User: The target is a HAD family hydrolase from Bacilli: MTEIKNIIFDWDNTLFPFKEKYWELAHRQLFSEQLGPFTDQELNRFMEKYHEFDELLWPQVHQRKMTIEELREERLSLTIEYFDLKVDENYLTGFFKKFLNRLFELIEPDEQLIQNLKNLSKTTNLPY
The starting nanobody, numbered sequentially like the target, is: EVQLVESGGGLVQAGGSLRLSCVASGILAFTNRVAWYRQPPGNERDWVATIKGEKLYYADSVKGRFTVSRDNAKNTLYLQMNSLEPEDTATYYCWDEVLDIWGQGTLVTVSS

This is the structural model for those sequences.
């Protein structure tokens, strides 16, 4: 009983997942579903280039040579071109909305779990 | 639902300091990709600083004078502004890049 209560009180370190995890996971899921099939190694390589193009393009946004919307499309377009994949224009322009939808699908259950654990802690009158 | 609310703006003399806060409400608070932008009067929004995971990025015009930080327990993003110049006069906005959500802004006026 004491061990379980101590685990609950440490949830900032254990039960609250990092939101960058969700950014990465939402992208990986969408890319696998829409551009795949990928092996795990192929998807890792795709994600590495996607991150690389993201880092290369942000200075252009900061200098107002590119909009944020253009960056989101261009990093995907450059990555697709790097791997010689084929997509139509609607895939590129529609991707961010699909990404947001997937992101919220992933986050909402975890946030509800966190809220439920907080409510349980109050109900049991734990010292923390 | 997530809202971002900036505060801490005001009138300050050149050479002075201000600390801006941006509080995120709700469970879906700040992600690991958050930024400060500013809009000088009559101009476009300019990038100021970004937190991306553990990495910090600054516009050249503010390097060494501004420091961005966050307190995850309070869902708060901070911008410490030192050695303020009249060119820093602007409405300052916080932004969560992942959620694509902007705050309403807080006005900073630096008098010469």
């Amino acid at each position: 009983m004491t061990e379980i209560k101590n685990i609950i009180f440490d949830w900032d370190n254990t039960l609250f997942p990092f939101k960058e995890k969700y950014w990465e996971l939402a992208h990986r899921q969408l890319f696998s579903e829409q551009l795949g099939p990928f092996t795990d190694q192929e998807l890792n390589r795709f994600m590495e280039k996607y991150h690389e193009f993201d880092e290369l393009l942000w200075p252009q946004v900061h200098q107002r040579k590119m909009t944020i919307e253009e960056l989101r499309e261009e990093r995907l377009s450059l990555t697709i071109e790097y791997f010689d994949l084929k997509v139509d224009e609607n895939y590129l322009t529609g991707f961010f909305k699909k990404f947001l939808n997937r992101l919220f699908e992933l986050i909402e259950p975890d946030e509800q779990l966190i809220q439920n654990l907080k409510n349980l802690s109050k109900t049991t009158n734990l010292p923390y | 639902e997530v809202q971002l609310v900036e505060s801490g703006g005001g009138l300050v003399q050149a050479g002075g300091s201000l600390r801006l806060s941006c509080v995120a409400s709700g469970i879906l608070a700040f992600t690991n990709r958050v930024a400060w932008y500013r809009q000088p009067p009559g101009n476009e929004r300019d990038w100021v600083a970004t937190i991306k995971g553990e990495k910090l990025y600054y516009a050249d015009s503010v390097k060494g004078r501004f420091t961005v930080s966050r307190d995850n327990a309070k869902n708060t993003l901070y911008l410490q502004m030192n050695s303020l110049e009249p060119e820093d006069t602007a409405t300052y906005y916080c932004w969560d890049e992942v959620l694509d959500i902007w705050g309403q802004g807080t006005l900073v006026t630096v008098s010469s």

Reply: All structures and outcomes here are computed, so each verdict reflects a predicted interface and not a laboratory measurement.

User: The first trial makes L28Y in CDR1 and E97L in CDR3. Leu28 rests on the target's Ile107 and Glu111. Glu97 lies against the target's Trp58, near the like-charged Asp54, and its backbone hydrogen-bonds to Arg72. How does the variant fare in the prediction?

Reply: It fares far worse, with no reliable placement on the target. Removing an apparent charge repulsion is not enough, though either change could be responsible. The starting design remains the template.

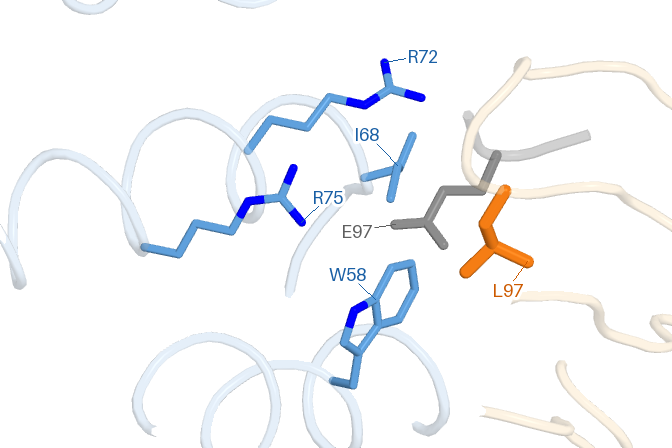
E97L near the target's Trp58 and Arg72, with the old side chain gray, the new one orange and target residues blue. Only one of the repeated predictions is pictured each time, with dashes for its possible hydrogen bonds; the text follows the consensus of the predictions, so the two can differ.

User: If we make E97V and L99W, whose CDR3 leucine touches the target's Phe104, do we lose predicted affinity?

Reply: Yes, predicted affinity falls, and the binding mode is uncertain. Tryptophan may be too bulky there, or valine a poor substitute for glutamate.

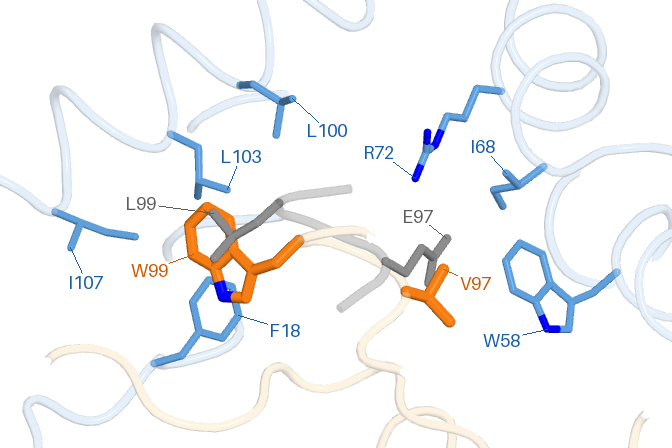
E97V and L99W with the target's Trp58, Arg72 and Leu103.

User: Ile27 in CDR1 contacts the target's Glu111 and Gln115, with a backbone hydrogen bond to Lys19. Asp100 in CDR3 forms a salt bridge with the target's Arg72 and touches Phe96. Would I27Q with D100Q be a stronger or weaker candidate?

Reply: Much weaker, the prediction suggests, and no convincing complex emerges. Giving up a hydrophobic side chain and a charge together may cost too much.

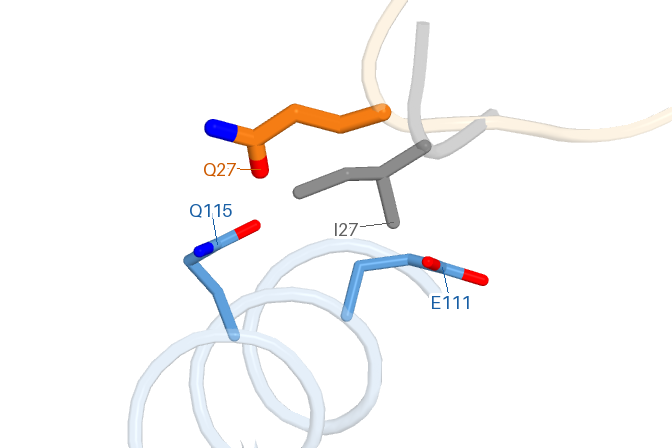
I27Q laid onto the template's pose, near the target's Glu111 and Gln115.

User: Suppose L28M is adopted with Y57F, where the CDR2 tyrosine only grazes the target's Glu55. Would they be worth keeping?

Reply: Not especially; predicted binding barely changes, so the template stays. Met28 lies on the target's Phe104 and Ile107, while Phe57 has no consistent partner. Flexible, hydrophobic methionine probably does much the same job as leucine.

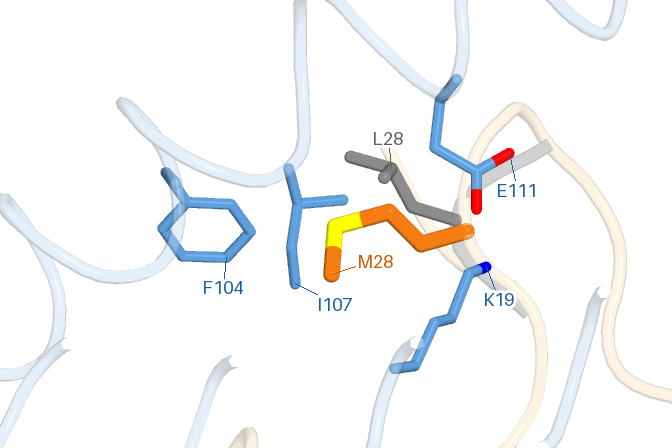
L28M beside the target's Phe104 and Ile107.

User: Trp95 in CDR3 sits against the target's Trp58 and Ile68. Is a variant with W95H and E97I predicted to bind more strongly?

Reply: No, it is predicted to bind far more weakly, without a dependable pose. Histidine is smaller and more polar than tryptophan and may cover that hydrophobic patch poorly, although Glu97 is also gone.

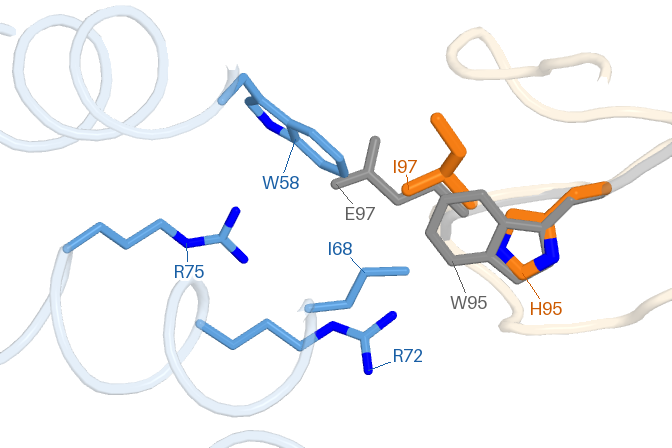
W95H and E97I laid onto the template's pose, near the target's Trp58 and Ile68.

User: Arg33 in CDR1 pairs with the target's Asp54 and leans on Trp23, close to the positive Arg75. What's the likely effect of R33I with W95L?

Reply: Likely a large loss in binding, and the model cannot settle on a pose. Isoleucine cannot form the salt bridge and leucine offers less surface than tryptophan; either could matter.

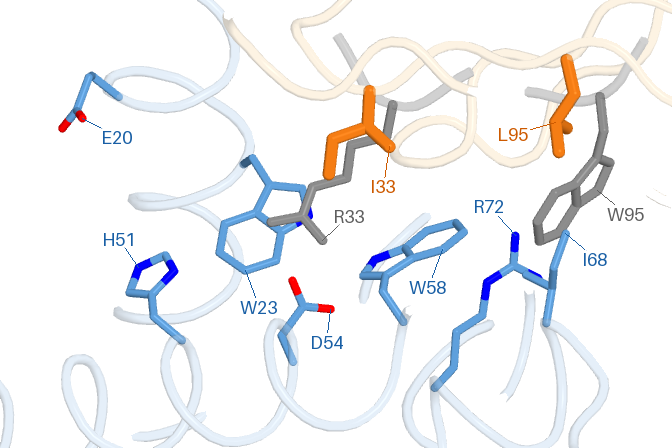
R33I and W95L with the target's Trp23, Asp54 and Trp58.

User: Thr31 in CDR1 just brushes the target's Lys19, and Val98 in CDR3 nestles among the target's Trp23, Phe99 and Leu103. How does T31W with V98W compare with the template?

Reply: It is predicted to fare worse. Trp31 reaches the target's Lys19, Tyr22 and Ile107, while Trp98 meets Leu100, Leu103 and Phe104 and bonds to Arg72 through its backbone. However, the binder's Asn32 leaves the target's Glu20, Arg33 leaves Trp23, and Asp100 approaches the negative Glu69. The large rings may push their neighbours out of position.

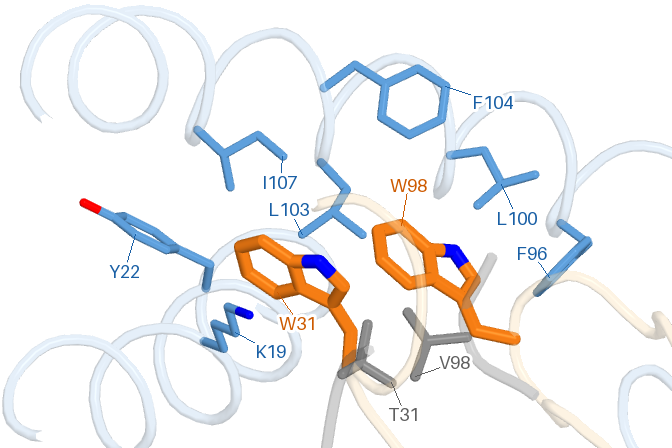
T31W and V98W among the target's Tyr22, Leu103 and Phe104.

User: If we make R33L and E97N, replacing both charged residues near the target's Asp54, do we lose predicted affinity?

Reply: Yes, predicted affinity falls sharply, and no trustworthy pose remains. Asparagine removes the repulsion, but leucine removes the salt bridge, which may matter more.

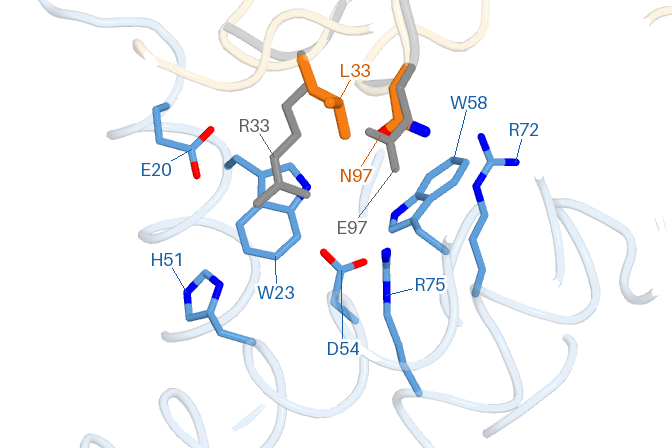
R33L and E97N laid onto the template's pose, near the target's Asp54 and Arg72.

User: Phe30 in CDR1 has only a glancing contact with the target's Lys19. Would F30N with E97G make a stronger or weaker candidate?

Reply: Far weaker, by the prediction, with the placement unresolved. Glycine could loosen CDR3, and Phe30 might help shape CDR1. Every Glu97 replacement so far accompanies a loss, though never on its own.

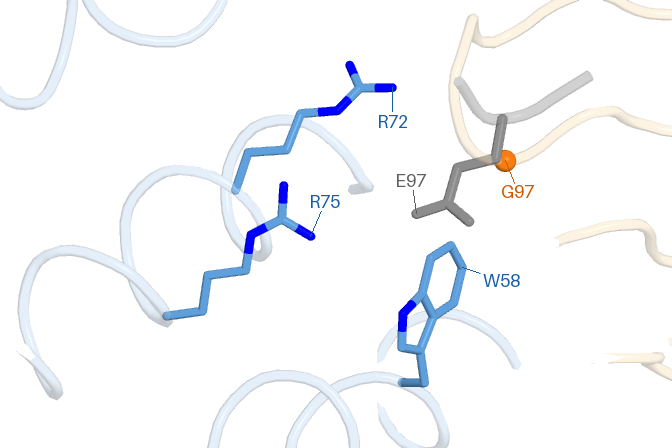
E97G near the target's Trp58, Arg72 and Arg75.

User: Would T31P and D100N be worth keeping? They replace the threonine near the target's Lys19 and the aspartate paired with its Arg72.

Reply: Yes, predicted binding improves greatly, and this becomes the template. The pose shifts: Asn100 touches the target's Ile68 and hydrogen-bonds to Glu69, while Pro31 has no stable contact. The backbones of the binder's Arg45 and Val98 now bond to the target's Arg64 and Arg72 respectively, though Val98 leaves Trp23. A neutral amide plausibly suits Glu69 better than an acid does, but proline may also contribute by stiffening CDR1.

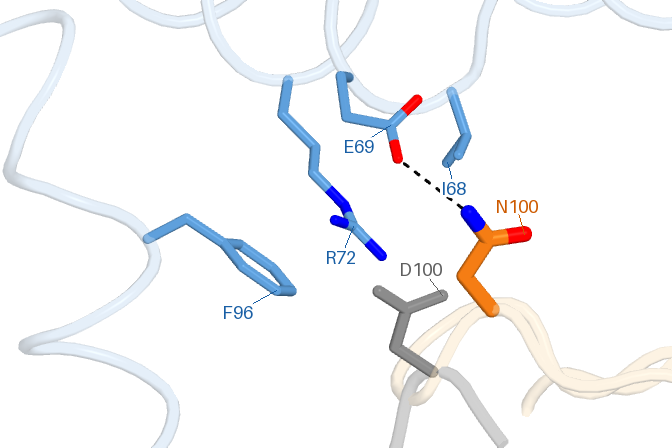
D100N with the target's Ile68, Glu69 and Arg72.

User: Leu28 now rests on the target's Phe104 and Ile107, and Asn100 on its Ile68 and Glu69. Is L28F with N100Q predicted to bind more strongly?

Reply: No, it is predicted to bind much more weakly and has no credible pose. Glutamine's extra carbon may misplace the amide, but this trial cannot separate that from the new ring at 28.

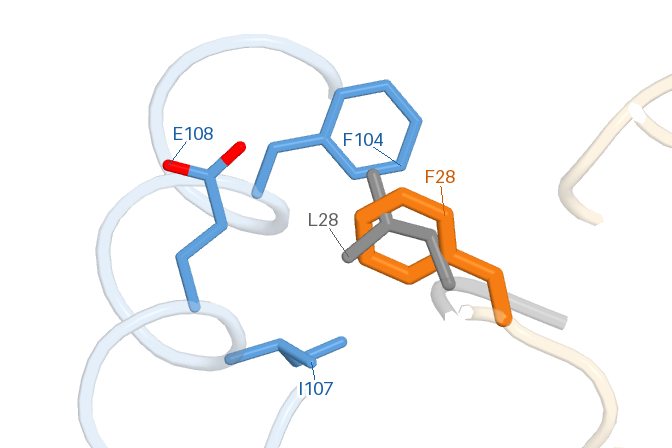
L28F laid onto the template's pose, near the target's Phe104, Ile107 and Glu108.

User: What's the likely effect of N32Y and V34A in CDR1? Asn32 touches the target's Glu20, and Val34 has no regular target contact.

Reply: Likely a gain in binding, and both changes enter the template. Tyr32 lies against the target's Trp23 and hydrogen-bonds to Asp54. The binder's Arg33 moves from Trp23 to Trp58, where Thr50 joins it and Glu97 lets go. Tyrosine seems suited to an aromatic neighbour beside an acid. Ala34 stays out of contact, so any effect of it is probably indirect.

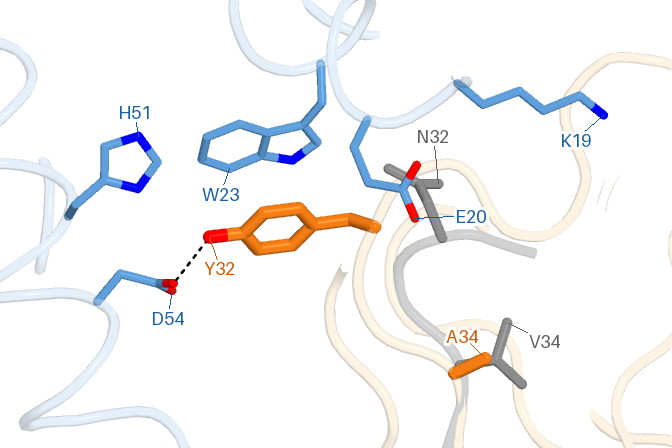
N32Y and V34A with the target's Glu20, Trp23 and Asp54.

User: How does F30E with R33A fare? Phe30 still skims the target's Lys19, and Arg33 contacts its Asp54 and Trp58.

Reply: It fares worse in the prediction. Glu30 touches the target's Phe18 and Lys19, and Ala33 keeps contact with Trp58 but cannot pair with Asp54. The binder's Ala29 also loses a backbone bond to Lys19. The missing salt bridge is a plausible cause, though not an isolated one.

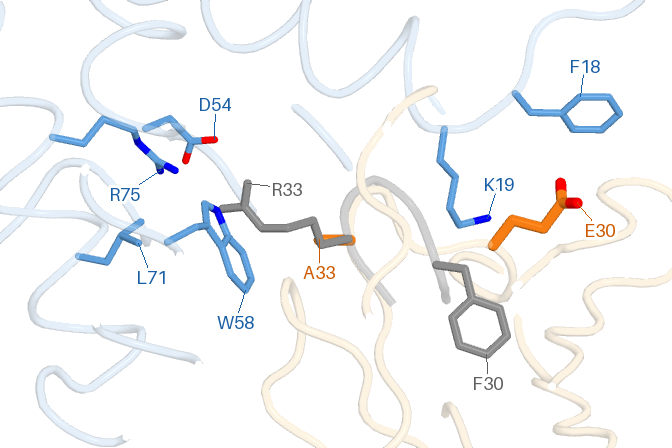
F30E and R33A near the target's Lys19, Asp54 and Trp58.

User: Tyr32 engages the target's Trp23 and Asp54, while Lys52 in CDR2 forms salt bridges with its Asp54 and Glu55. Do Y32F and K52A cost predicted affinity?

Reply: Yes, predicted affinity falls. Phe32 retains Trp23 but has no hydroxyl for Asp54, and Ala52 loses touch with the target. The binder's Lys55 picks up the target's Glu55, and Glu97 pairs with Arg72, apparently without compensating. This suggests the acidic patch needs its polar partners.

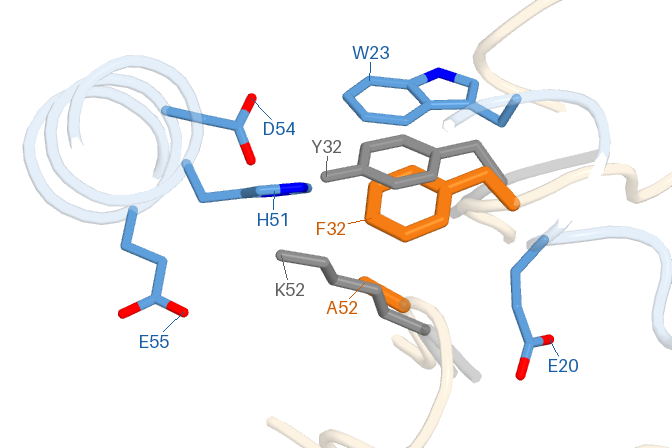
Y32F and K52A with the target's Trp23, Asp54 and Glu55.

User: Gly53 in CDR2 is only just in reach of the target's Glu20. Would Y32R with G53H be a stronger or weaker candidate?

Reply: Much weaker, the model suggests, with no clear docking position. Arginine could in principle pair with the target's Asp54, but it may replace the aromatic contact poorly, or histidine may crowd the space glycine leaves open.

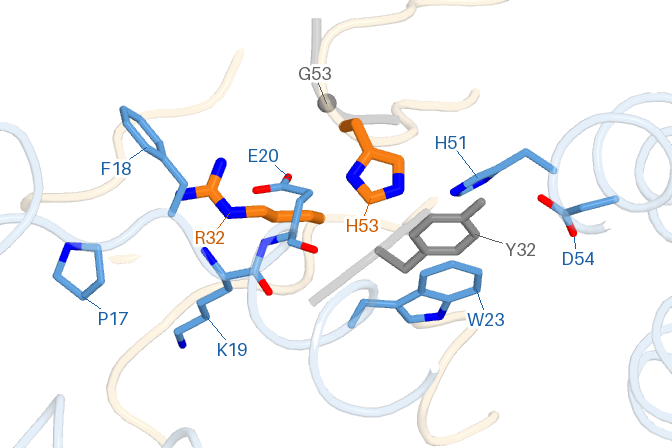
Y32R and G53H laid onto the template's pose, near the target's Glu20, Trp23 and Asp54.

User: In this template, Leu28 meets the target's Leu103, Phe104 and Ile107, and Asn100 touches its Ile68. Would L28K and N100Y be worth adopting?

Reply: No, predicted binding declines steeply, and the pose becomes doubtful. Lysine would put a charge on a hydrophobic patch, and tyrosine may be too large for position 100.

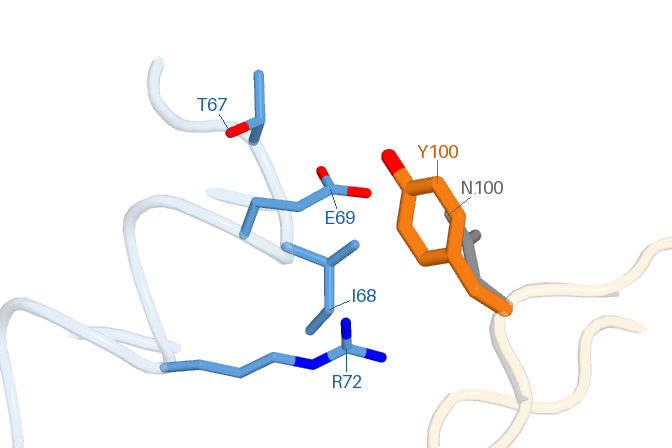
N100Y laid onto the template's pose, near the target's Ile68 and Glu69.

User: Glu97 now touches the target's Ile68, still near Asp54 and bonded to Arg72 through its backbone. Is E97F with Y32V, replacing the tyrosine on the target's Trp23, predicted to bind more strongly?

Reply: No, predicted binding is far weaker. Phe97 rests on the target's Trp58 and keeps the backbone bond. Val32 touches Glu20 instead of Trp23 and Asp54, and the binder's Arg33 and Thr50 leave Trp58. Losing the tyrosine probably hurts, and the new ring may displace those residues.

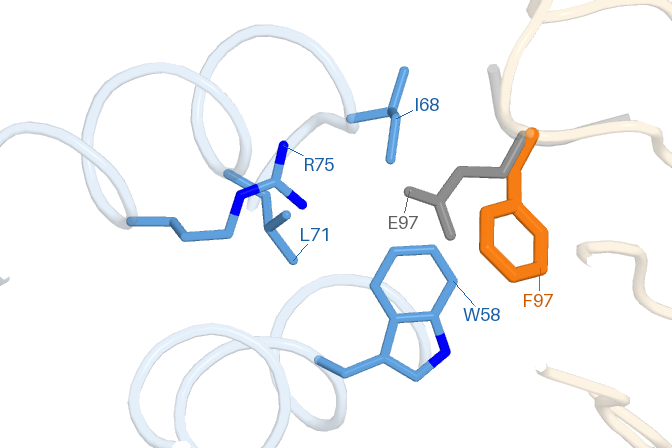
E97F among the target's Trp58, Ile68 and Leu71.

User: Pro31 now touches the target's Leu103, and Leu28 lies on its Leu103, Phe104 and Ile107. What's the likely effect of L28F with P31Q?

Reply: Likely a gain in binding, making this the template. Phe28 covers the target's Phe104, Ile107 and Glu108, and Gln31 extends across Lys19, Leu103 and Ile107. The binder's Leu99 regains Phe104, though Ile27 loses its backbone bond to Lys19. The larger side chains probably cover this helix more fully. The earlier loss with L28F may therefore reflect N100Q, although the template also differs.

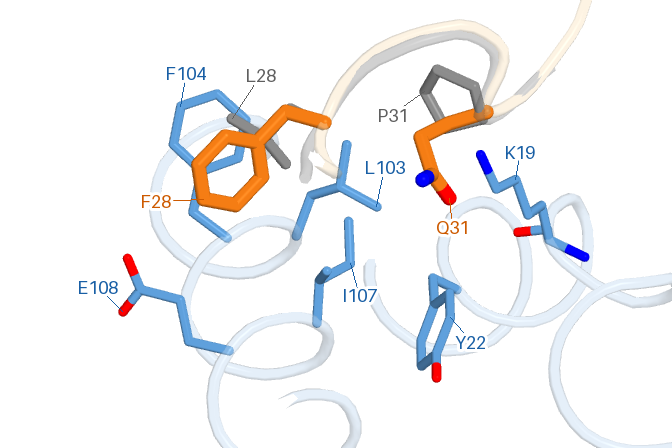
L28F and P31Q with the target's Lys19, Phe104 and Ile107.

User: Arg33 still holds the target's Asp54 and Trp58, and Leu99 touches its Phe104. How does R33Y with L99Y fare?

Reply: It is predicted to fare far worse. Tyr33 hydrogen-bonds to the target's Asp54 and Trp58, and Tyr99 stays on Phe104. But the salt bridge disappears, along with the binder's Tyr32 bond to Asp54 and Gln31 contact with Leu103. A neutral hydroxyl seems a poor replacement for arginine's charge, though the bulk at 99 may share the blame.

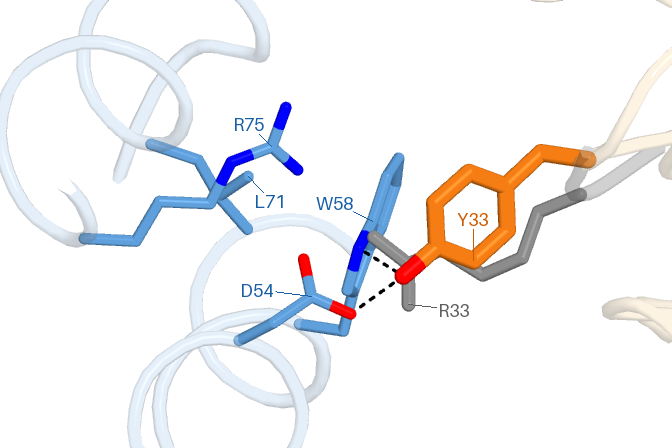
R33Y beside the target's Asp54, Trp58 and Arg75.

User: Which design comes out best overall?

Reply: The one carrying L28F, T31Q (by way of proline), N32Y, V34A and D100N. It has a confidently modelled interface and is predicted to bind far better than the start.
Its sequence is: EVQLVESGGGLVQAGGSLRLSCVASGIFAFQYRAAWYRQPPGNERDWVATIKGEKLYYADSVKGRFTVSRDNAKNTLYLQMNSLEPEDTATYYCWDEVLNIWGQGTLVTVSS

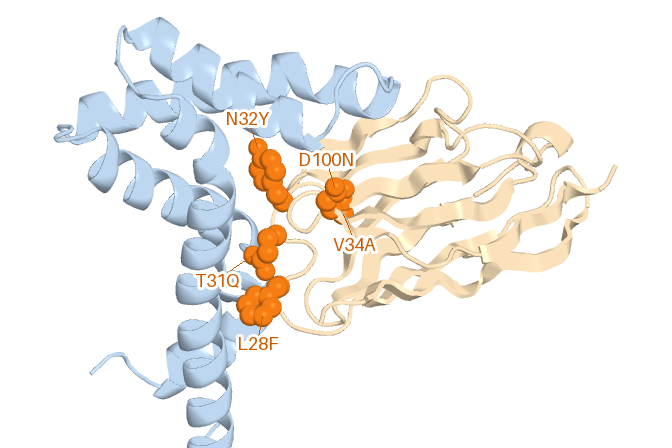
The final complex, with the target pale blue, the binder pale orange and side chains that differ from the start as orange spheres.

User: What does this target want from a binder?

Reply: The changes come in pairs, so individual preferences are inferences. At the target's Asp54 and Glu55, the predictions favor positive charge from the binder's Arg33 and Lys52, plus Tyr32, whose ring meets Trp23 while its hydroxyl reaches Asp54. Along the target's Leu103, Phe104 and Ile107, they favor hydrophobic Ile27, Phe28 and Leu99, with the long, neutral Gln31 alongside.

Around the target's Ile68, Glu69 and Arg72, they favor Trp95, Glu97 and a short amide at 100, with backbone bonds from Glu97 and Val98 to Arg72. The contacts do not explain the apparent preference for glutamate at 97. The framework contributes too, with Glu44 and Asp46 pairing with the target's Arg64, and Trp47 resting on Trp58 and His62.

The predictions argue against removing the charges at 33, 52 or 97, shrinking Trp95, putting lysine at 28, or enlarging positions 98 to 100, even where a bigger side chain finds new contacts.